Mutating an antibody Fv against a bacterial OB-fold protein

A loop tryptophan, followed by a proline and a histidine, is the most distinctive residue of this site on a bacterial nucleic acid binding OB-fold protein (tRNA/helicase-type). All structures and outcomes here are model predictions, so experiments might show something different.

Target: MRSYSRWLLAAVLWVLASVAWAHHGWSAYDNQNELTLTGTVVSAVFEWPHAEVVIDTGEKQWRVVLAPPSRTRARGLLPEWVTEGATVTVVGYPHRVDEVELRAERIIVGDEAIELR

Starting Fv: VH: QVQLPESGPRLVKPSETLSLTCSVSGESISNSDYVWTWIRQHPGKGLEWIGNIDSSRLTSYSPSLKTRLTISIDTSKNQFYLRLNSATAADTAVYYCARGYGGKDDEFIPSVEFSVWGQGTTVTVSS VL: DIVMTQSPLSLPVTPGEPASISCRSSQSLLRSSENRFVDWYLQKPGQSPQLLIYLVSKRFSGVPDRFSGSGSGTYFTLKISRVEAEDVGVYYCMQVGPGTLTFGQGTKVEIK

Predicted starting complex, target first:
């Protein structure tokens, strides 16, 4: 009895999580290919409609799309943390057409992981 | 329901400041996912973007209006404001406020979508 | 600065038939995120504008599926598969660049 209930609850939670995840309109980005990139900040722009950082991973420069400036700051990313020369790690999804664009779900600076979703 | 009524003087004399208020109800103007926007429409003409402000007070202004334009926000009153200095007859228009970006359930990188508009207020600049 | 040019500026339509409105930007916006910020709005007579399409091709909630958007680069299209009387009004495309935003000049759709 209890094992069926736990299985059903786990299945329901898993289905709800899957539905919530599939609800995002990420069609321009390859959400089956999550990348973790570590690089040195080349530039950062906190302008509408979204904040953006360019990082150099050694092999190429990536244009990393963040959240809107107000959300990005509200989630705890301070602009002074991403000045030129800073090392950051970004986790996100590459654009299907633009080979140098990543839409970041998370940016990590030192010990601080900033969730952008 | 989110509503964005515009208010302010309907007649402005040339050289004076055009000042409008957008009162936001049904949503907090402090929501970091949204941008608060002024758009105008000249008589018999199309839509013209004026500028935006977000909850962090970051502004973006139309290049053609930038030197005369101030947009500000008062989170305690849930309002944002338009000031356009040195008004001329060319500023005669219907003025709209609008909420930009989508809700949190669209994209985590917000699309620019003006999904909520005020009813518009006509401002005439005339002697 | 980006100029958005709509064609046609006036579009008389027969109910039940398809309609198409184009919007061309003065600059190629095949760069990543800026190319995705193309919206379409309808302003019905005497009303405020209403959002129809965002991100080039996504229908806003409650918009009938007879409306569709497409395009890339400098050329974008709004299509109405079967025009209804309630579809009259002025249609605007809109594009966003960094820190700036431009509407097209509008296409007036009316029943002939």
């Amino acid at each position: 009895m209890r094992s069926y209930s736990r299985w059903l609850l786990a299945a329901v939670l898993w289905v709800l999580a899957s539905v919530a995840w599939a609800h995002h309109g990420w069609s321009a980005y390859d959400n089956q290919n999550e990348l973790t990139l570590t690089g040195t900040v080349v530039s950062a722009v906190f302008e509408w409609p979204h904040a953006e950082v360019v990082i150099d991973t050694g092999e190429k420069q990536w244009r990393v799309v963040l959240a809107p400036p107000s959300r990005t700051r509200a989630r705890g990313l301070l602009p002074e943390w991403v000045t030129e020369g800073a090392t950051v790690t970004v986790v996100g999804y590459p654009h299907r057409v633009d080979e140098v664009e990543l839409r970041a779900e998370r940016i990590i600076v030192g010990d601080e992981a900033i969730e952008l979703r | 329901q989110v509503q964005l009524p515009e208010s302010g003087p309907r007649l402005v004399k040339p050289s004076e400041t055009l000042s409008l208020t957008c009162s936001v109800s049904g949503e907090s103007i402090s929501n970091s996912d949204y941008v608060w926007t002024w758009i105008r429409q000249h008589p018999g003409k199309g839509l013209e973007w004026i500028g935006n402000i977000d909850s962090s007070r970051l502004t973006s202004y139309s290049p053609s209006l930038k030197t005369r334009l101030t947009i500000s926000i008062d989170t305690s009153k849930n309002q944002f404001y338009l000031r356009l200095n040195s008004a001329t007859a060319a500023d005669t228009a219907v003025y709209y406020c609008a909420r930009g970006y989508g809700g949190k359930d669209d994209e985590f990188i917000p699309s620019v979508e003006f999904s909520v508009w005020g009813q518009g207020t006509t401002v005439t600049v005339s002697s | 600065d980006i100029v958005m040019t709509q064609s046609p500026l006036s579009l008389p339509v027969t109910p039940g038939e398809p309609a198409s409105i184009s919007c061309r930007s003065s600059q190629s916006l095949l760069r990543s995120s800026e190319n995705r910020f193309v919206d379409w709005y309808l302003q019905k007579p005497g009303q405020s504008p209403q959002l129809l399409i965002y991100l080039v091709s996504k229908r806003f909630s409650g918009v009938p599926d007879r409306f569709s958007g497409s395009g890339s680069g400098t050329y974008f299209t709004l299509k109405i598969s079967r025009v209804e009387a309630e579809d009259v009004g002025v249609y605007y495309c809109m594009q966003v660049g960094p820190g700036t935003l431009t509407f097209g000049q509008g296409t007036k759709v009316e029943i002939k």

Heavy-chain residues carry H: and light-chain residues L:, numbered sequentially along each chain; unprefixed residues are the target's. Initially, both chains surround W48, CDR-L1 lies against P49 and H50, CDR-H1 meets a helix at S70 and R71, and CDR-H3 reaches R103. Each candidate is built on, and compared with, the best design so far, the template.

1. If H:Y101N and H:D105S are made in CDR-H3, the binder is predicted to bind about equally well. Neither original residue has a steady contact. The asparagine finds none either, and the serine only grazes R71, R75 and R117. Elsewhere, L:R31 gains a salt bridge to E52 and L:R36 loses its hydrogen bond to H95. The template stays.

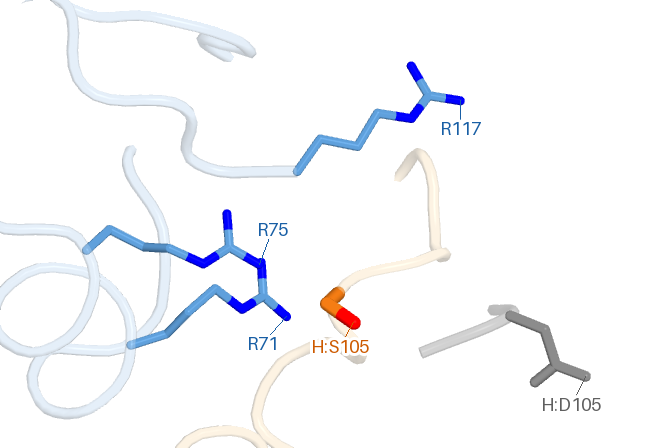
H:D105S near R71, R75 and R117, with the old binder overlaid on the new pose; in close-ups the old side chain is gray, the new one orange and target residues blue. In every panel, a dashed line is a polar contact in that particular model; only those that persist from model to model count as bonds in the text.

2. Binding-wise, the CDR-L1 variant L:S32R is essentially unchanged in the model. The serine's hydrogen bond to E101 goes, and the arginine merely brushes H95 and D98, forming no salt bridge despite the nearby acids. L:R36 again releases H95. The mutation is not kept.

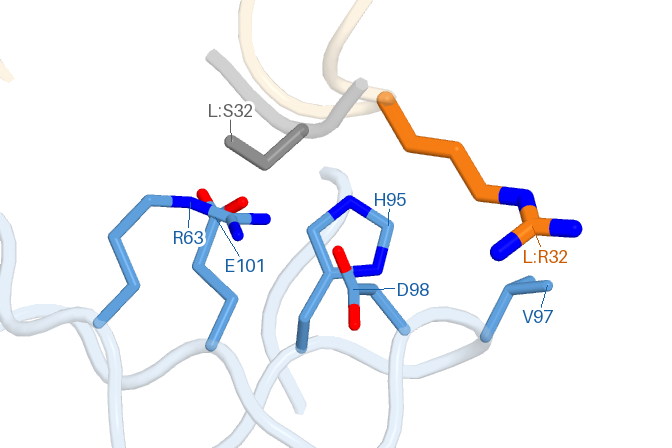
L:S32R with R63, H95, V97, D98 and E101.

3. For this binder, L:S32D is predicted to be roughly binding-neutral. Aspartate trades the E101 hydrogen bond for contact with H95, which L:R36 loses, while salt bridges appear from H:D105 to R71 and L:R31 to E52. With either charge tolerated, this position seems undemanding. The serine remains.

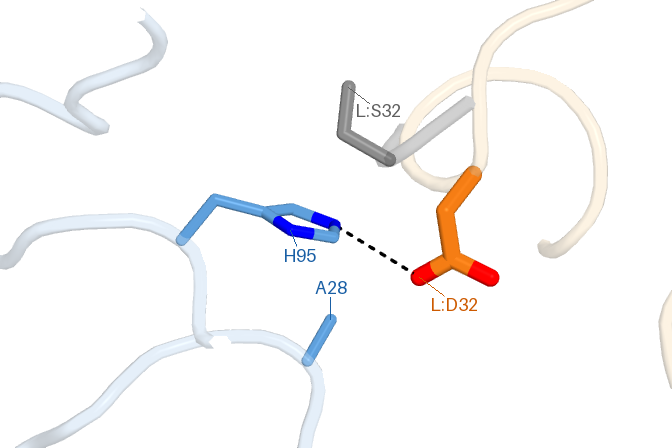
L:S32D with A28 and H95, the old binder overlaid on the new pose.

4. With H:Y101W, the binder is expected to bind about as well as before. The larger ring, like tyrosine and asparagine, finds no steady partner, so this side chain probably contributes little. The L:R31 and L:R36 changes of candidate 1 recur, and the template stands.

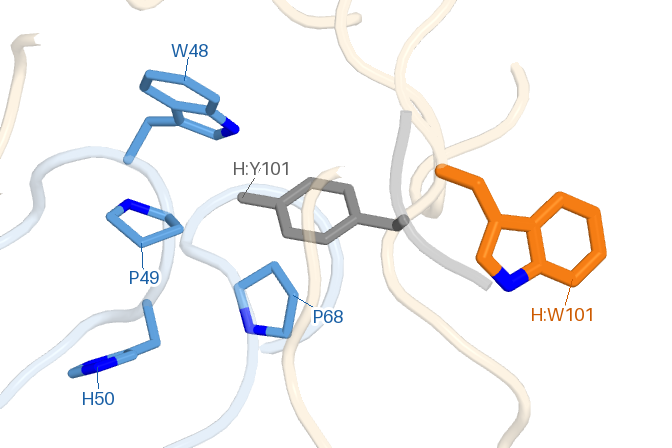
H:Y101W with W48, P49, H50 and P68.

5. Predicted binding of the L:S33Y, L:L101V variant is about unchanged. In CDR-L1, tyrosine gives up the serine's hydrogen bonds to H50 and E101, and L:R36 loses H95. In CDR-L3, valine rests against W48 as leucine did, and H:F114 joins it, perhaps offsetting those losses. Neither mutation is retained.

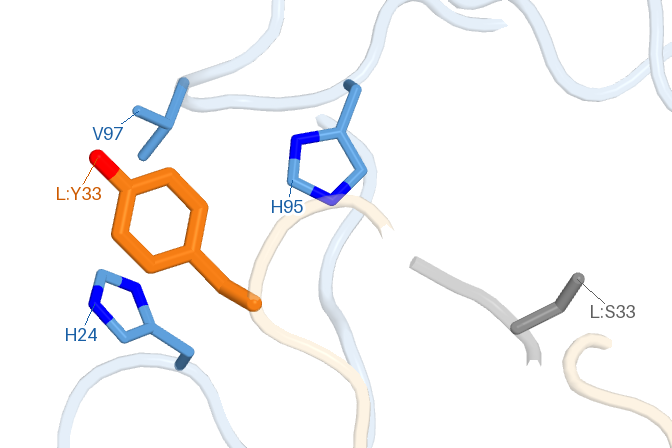
L:S33Y with H24, H95 and V97, the old binder overlaid on the new pose.

6. For this binder, H:N52M in CDR-H2 helps predicted binding. Both side chains lie against W48, but the surroundings adjust: H:D54 now touches and hydrogen-bonds to W48, and the H:G103 backbone bonds to R71. L:V96 and L:L101 leave W48, and L:R36 leaves H95. The gain may owe more to this rearrangement than to methionine's hydrophobicity. This becomes the template.

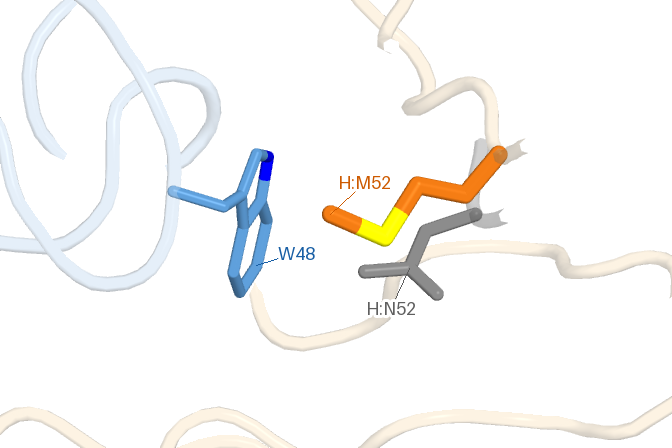
H:N52M beside W48.

7. If H:D54P and L:S33A are made, the binder is predicted to bind far worse. No reliable pose emerges, so new contacts cannot be read. In the template, H:D54 hydrogen-bonds to W48 and touches S70, whereas L:S33 only skims V97 and D98. Proline removes the carboxylate and constrains CDR-H2, making it the likelier cause, though neither mutation is tested alone. Both are dropped.

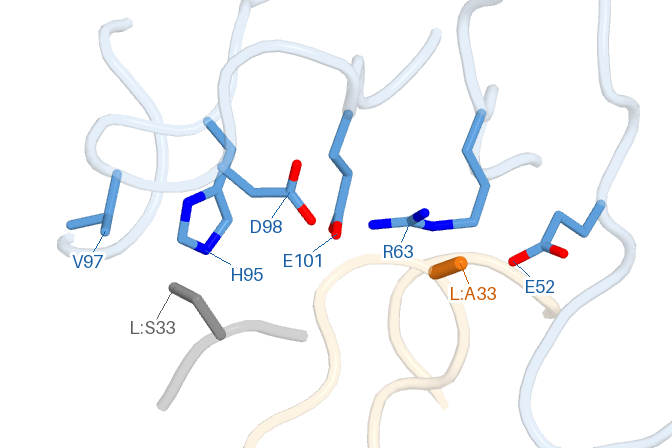
L:S33A with E52, R63, H95, V97, D98 and E101, the variant overlaid on the earlier pose.

8. Binding-wise, the H:Y34W, H:S111D variant is severely impaired in the model. Again there is no trustworthy pose. H:Y34 in CDR-H1 had lightly touched W48 and S70, and H:S111 in CDR-H3 had grazed P49. Extra bulk or a charge beside this nonpolar patch could be disruptive, but such faint contacts do not settle it. The template is unchanged.

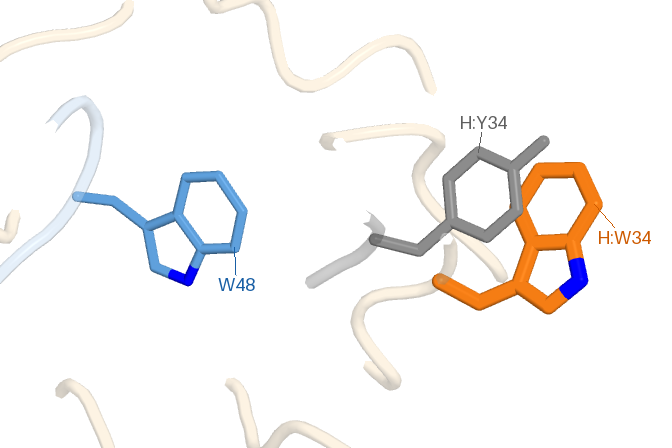
H:Y34W beside W48.

9. For this binder, H:F108R with L:P98L is predicted to hinder binding. In CDR-H3, arginine keeps the backbone hydrogen bond to R103 but loses the phenylalanine's packing there, plausibly because a positive charge suits that arginine less than a flat ring does. In CDR-L3, leucine settles against V45 and E47, where proline only skirted E47, W48 and P49. New hydrogen bonds, H:S60 to E47 and L:S32 to E101, do not rescue the pair, which is discarded.

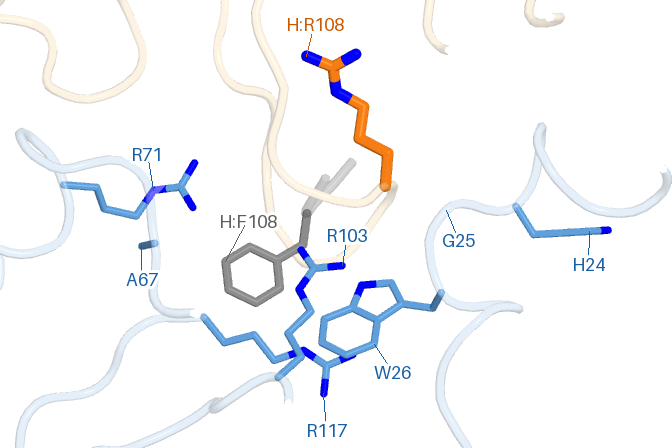
H:F108R with H24, G25, W26, A67, R71, R103 and R117.

10. If H:S55F and L:F37I are made, the model expects weaker binding. The new CDR-H2 ring covers S70 and A74, where serine hardly reached S70, and the CDR-L1 isoleucine still meets P49. The contacts do not explain the decline, although an aromatic ring may fit P49 better than a branched chain. Neither is adopted.

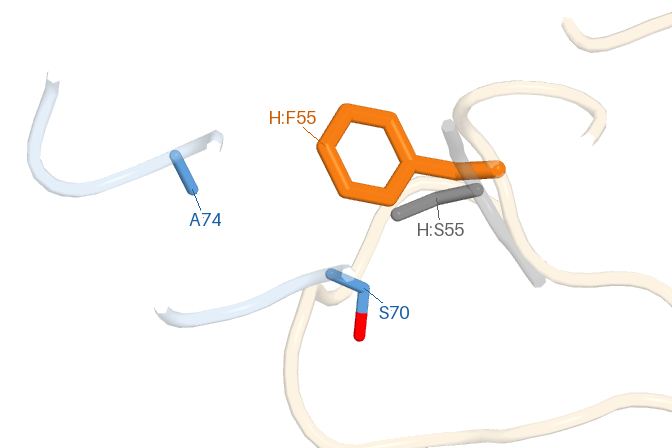
H:S55F against S70 and A74.

11. Predicted binding of the H:S32V, H:K104E variant is improved. In CDR-H1, valine preserves the backbone hydrogen bonds and packing with S70 and R71, and extends to A74. In CDR-H3, a lysine grazing R71 becomes a glutamate grazing R103, while H:G103 loses its bond to R71. Better nonpolar cover of the helix and a charge suited to arginines could both contribute. Both enter the template.

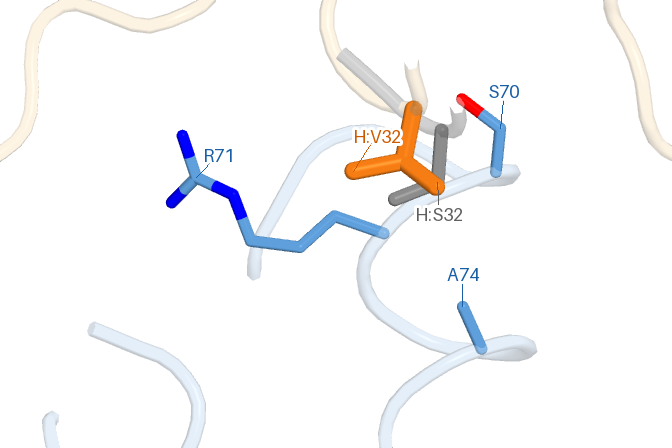
H:S32V against S70, R71 and A74.

12. For this binder, H:M52N with L:E34G is computed to help binding. The restored asparagine only brushes W48, as methionine does by this stage, and neither glutamate nor glycine makes a steady contact from CDR-L1. The changes lie elsewhere: the H:G102 and H:G103 backbones bond to H50, H:I109 meets Y29, and H:D54 releases W48. The loops apparently reseat, though neither mutation can be credited alone, and methionine's advantage seems to depend on context. Both are carried forward.

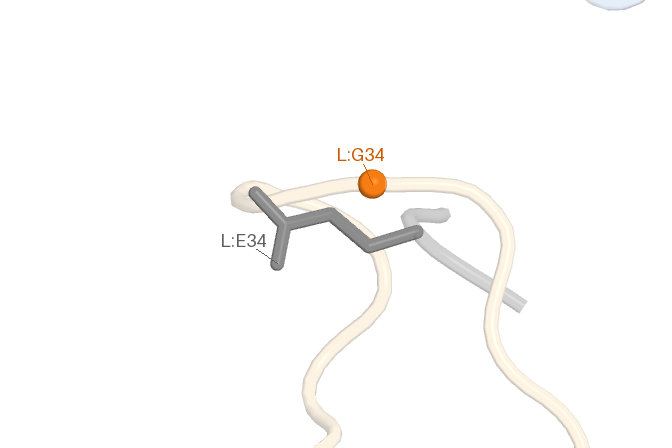
L:E34G, with no target residue close enough to draw.

13. If L:F37Y and L:G97S are made, predicted binding is about the same. Tyrosine stays on P49 and hydrogen-bonds to H50, but L:N35 loses its bond to the H50 backbone, perhaps an even exchange. The CDR-L3 serine touches W48 and P49 as lightly as glycine did, and H:I109 adds contact with A28. The template stays.

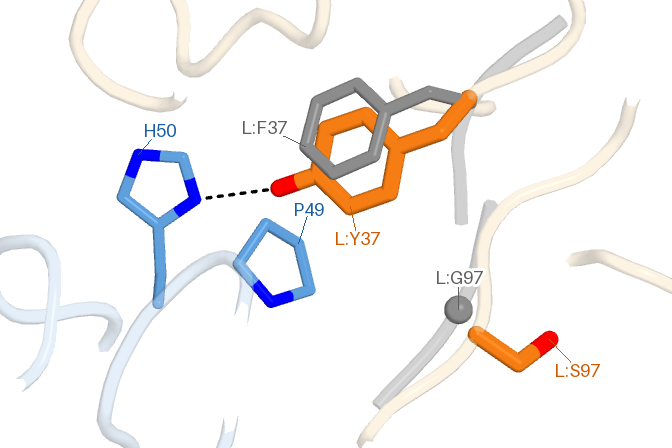
L:F37Y and L:G97S with P49 and H50.

14. Binding-wise, the L:F37Y, L:V96T variant is predicted to be greatly impaired. The pose shifts: tyrosine leaves P49 and H50 and only grazes A28, while the CDR-L3 threonine loses the valine's hold on W48 and P49. H:F114 also loses W48, and L:N35 loses H50. Since L:F37Y is tolerated in candidate 13, suspicion falls on the threonine's hydroxyl in a nonpolar contact, or on the combination. Both are rejected.

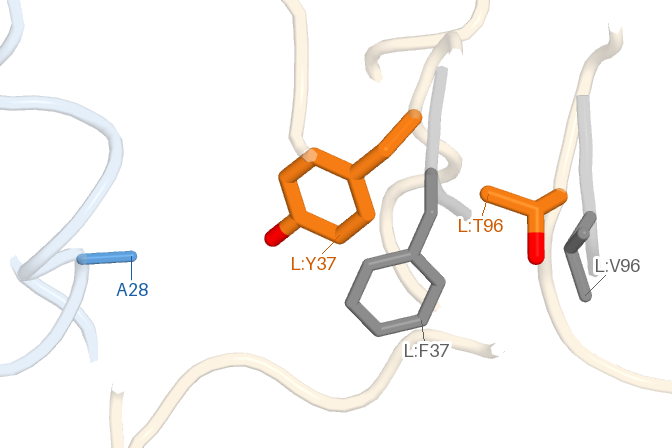
L:F37Y and L:V96T with A28, the old binder overlaid on the new pose.

The best design is candidate 12, which differs from the start by H:S32V, H:K104E and L:E34G. It has a confidently modelled interface and is predicted to bind far better than the starting Fv.

Final Fv: VH: QVQLPESGPRLVKPSETLSLTCSVSGESISNVDYVWTWIRQHPGKGLEWIGNIDSSRLTSYSPSLKTRLTISIDTSKNQFYLRLNSATAADTAVYYCARGYGGEDDEFIPSVEFSVWGQGTTVTVSS VL: DIVMTQSPLSLPVTPGEPASISCRSSQSLLRSSGNRFVDWYLQKPGQSPQLLIYLVSKRFSGVPDRFSGSGSGTYFTLKISRVEAEDVGVYYCMQVGPGTLTFGQGTKVEIK

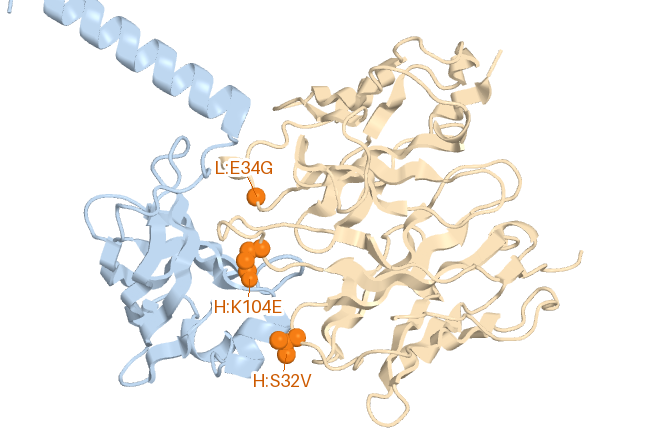
The final complex, target pale blue and binder pale orange, with side chains that differ from the start as orange spheres.

The predictions favor nonpolar cover for W48 and P49, from H:V35, H:V112, H:F114, L:V96 and an aromatic at L:37. Hydrogen bonds secure the same loop, from the L:G99 backbone to W48 and from L:N35 and the H:G102 and H:G103 backbones to H50. The helix appears to suit a small hydrophobic residue at H:32, and the arginines suit acids: in the final model H:D33 pairs with R71, and H:E104 with R71 and R103. H:F108 supplies a ring against Y93, R103 and R117, with H:I109 and H:P110 on Y29.

Substitutions at H:101 and L:32 bring no predicted gain. The changes to avoid, each tested only within a pair, are chiefly proline at H:54, arginine at H:108, and added bulk, charge or polarity beside W48 and P49 at H:34, H:111 and L:96. The combination of H:S55F and L:F37I is also disfavored.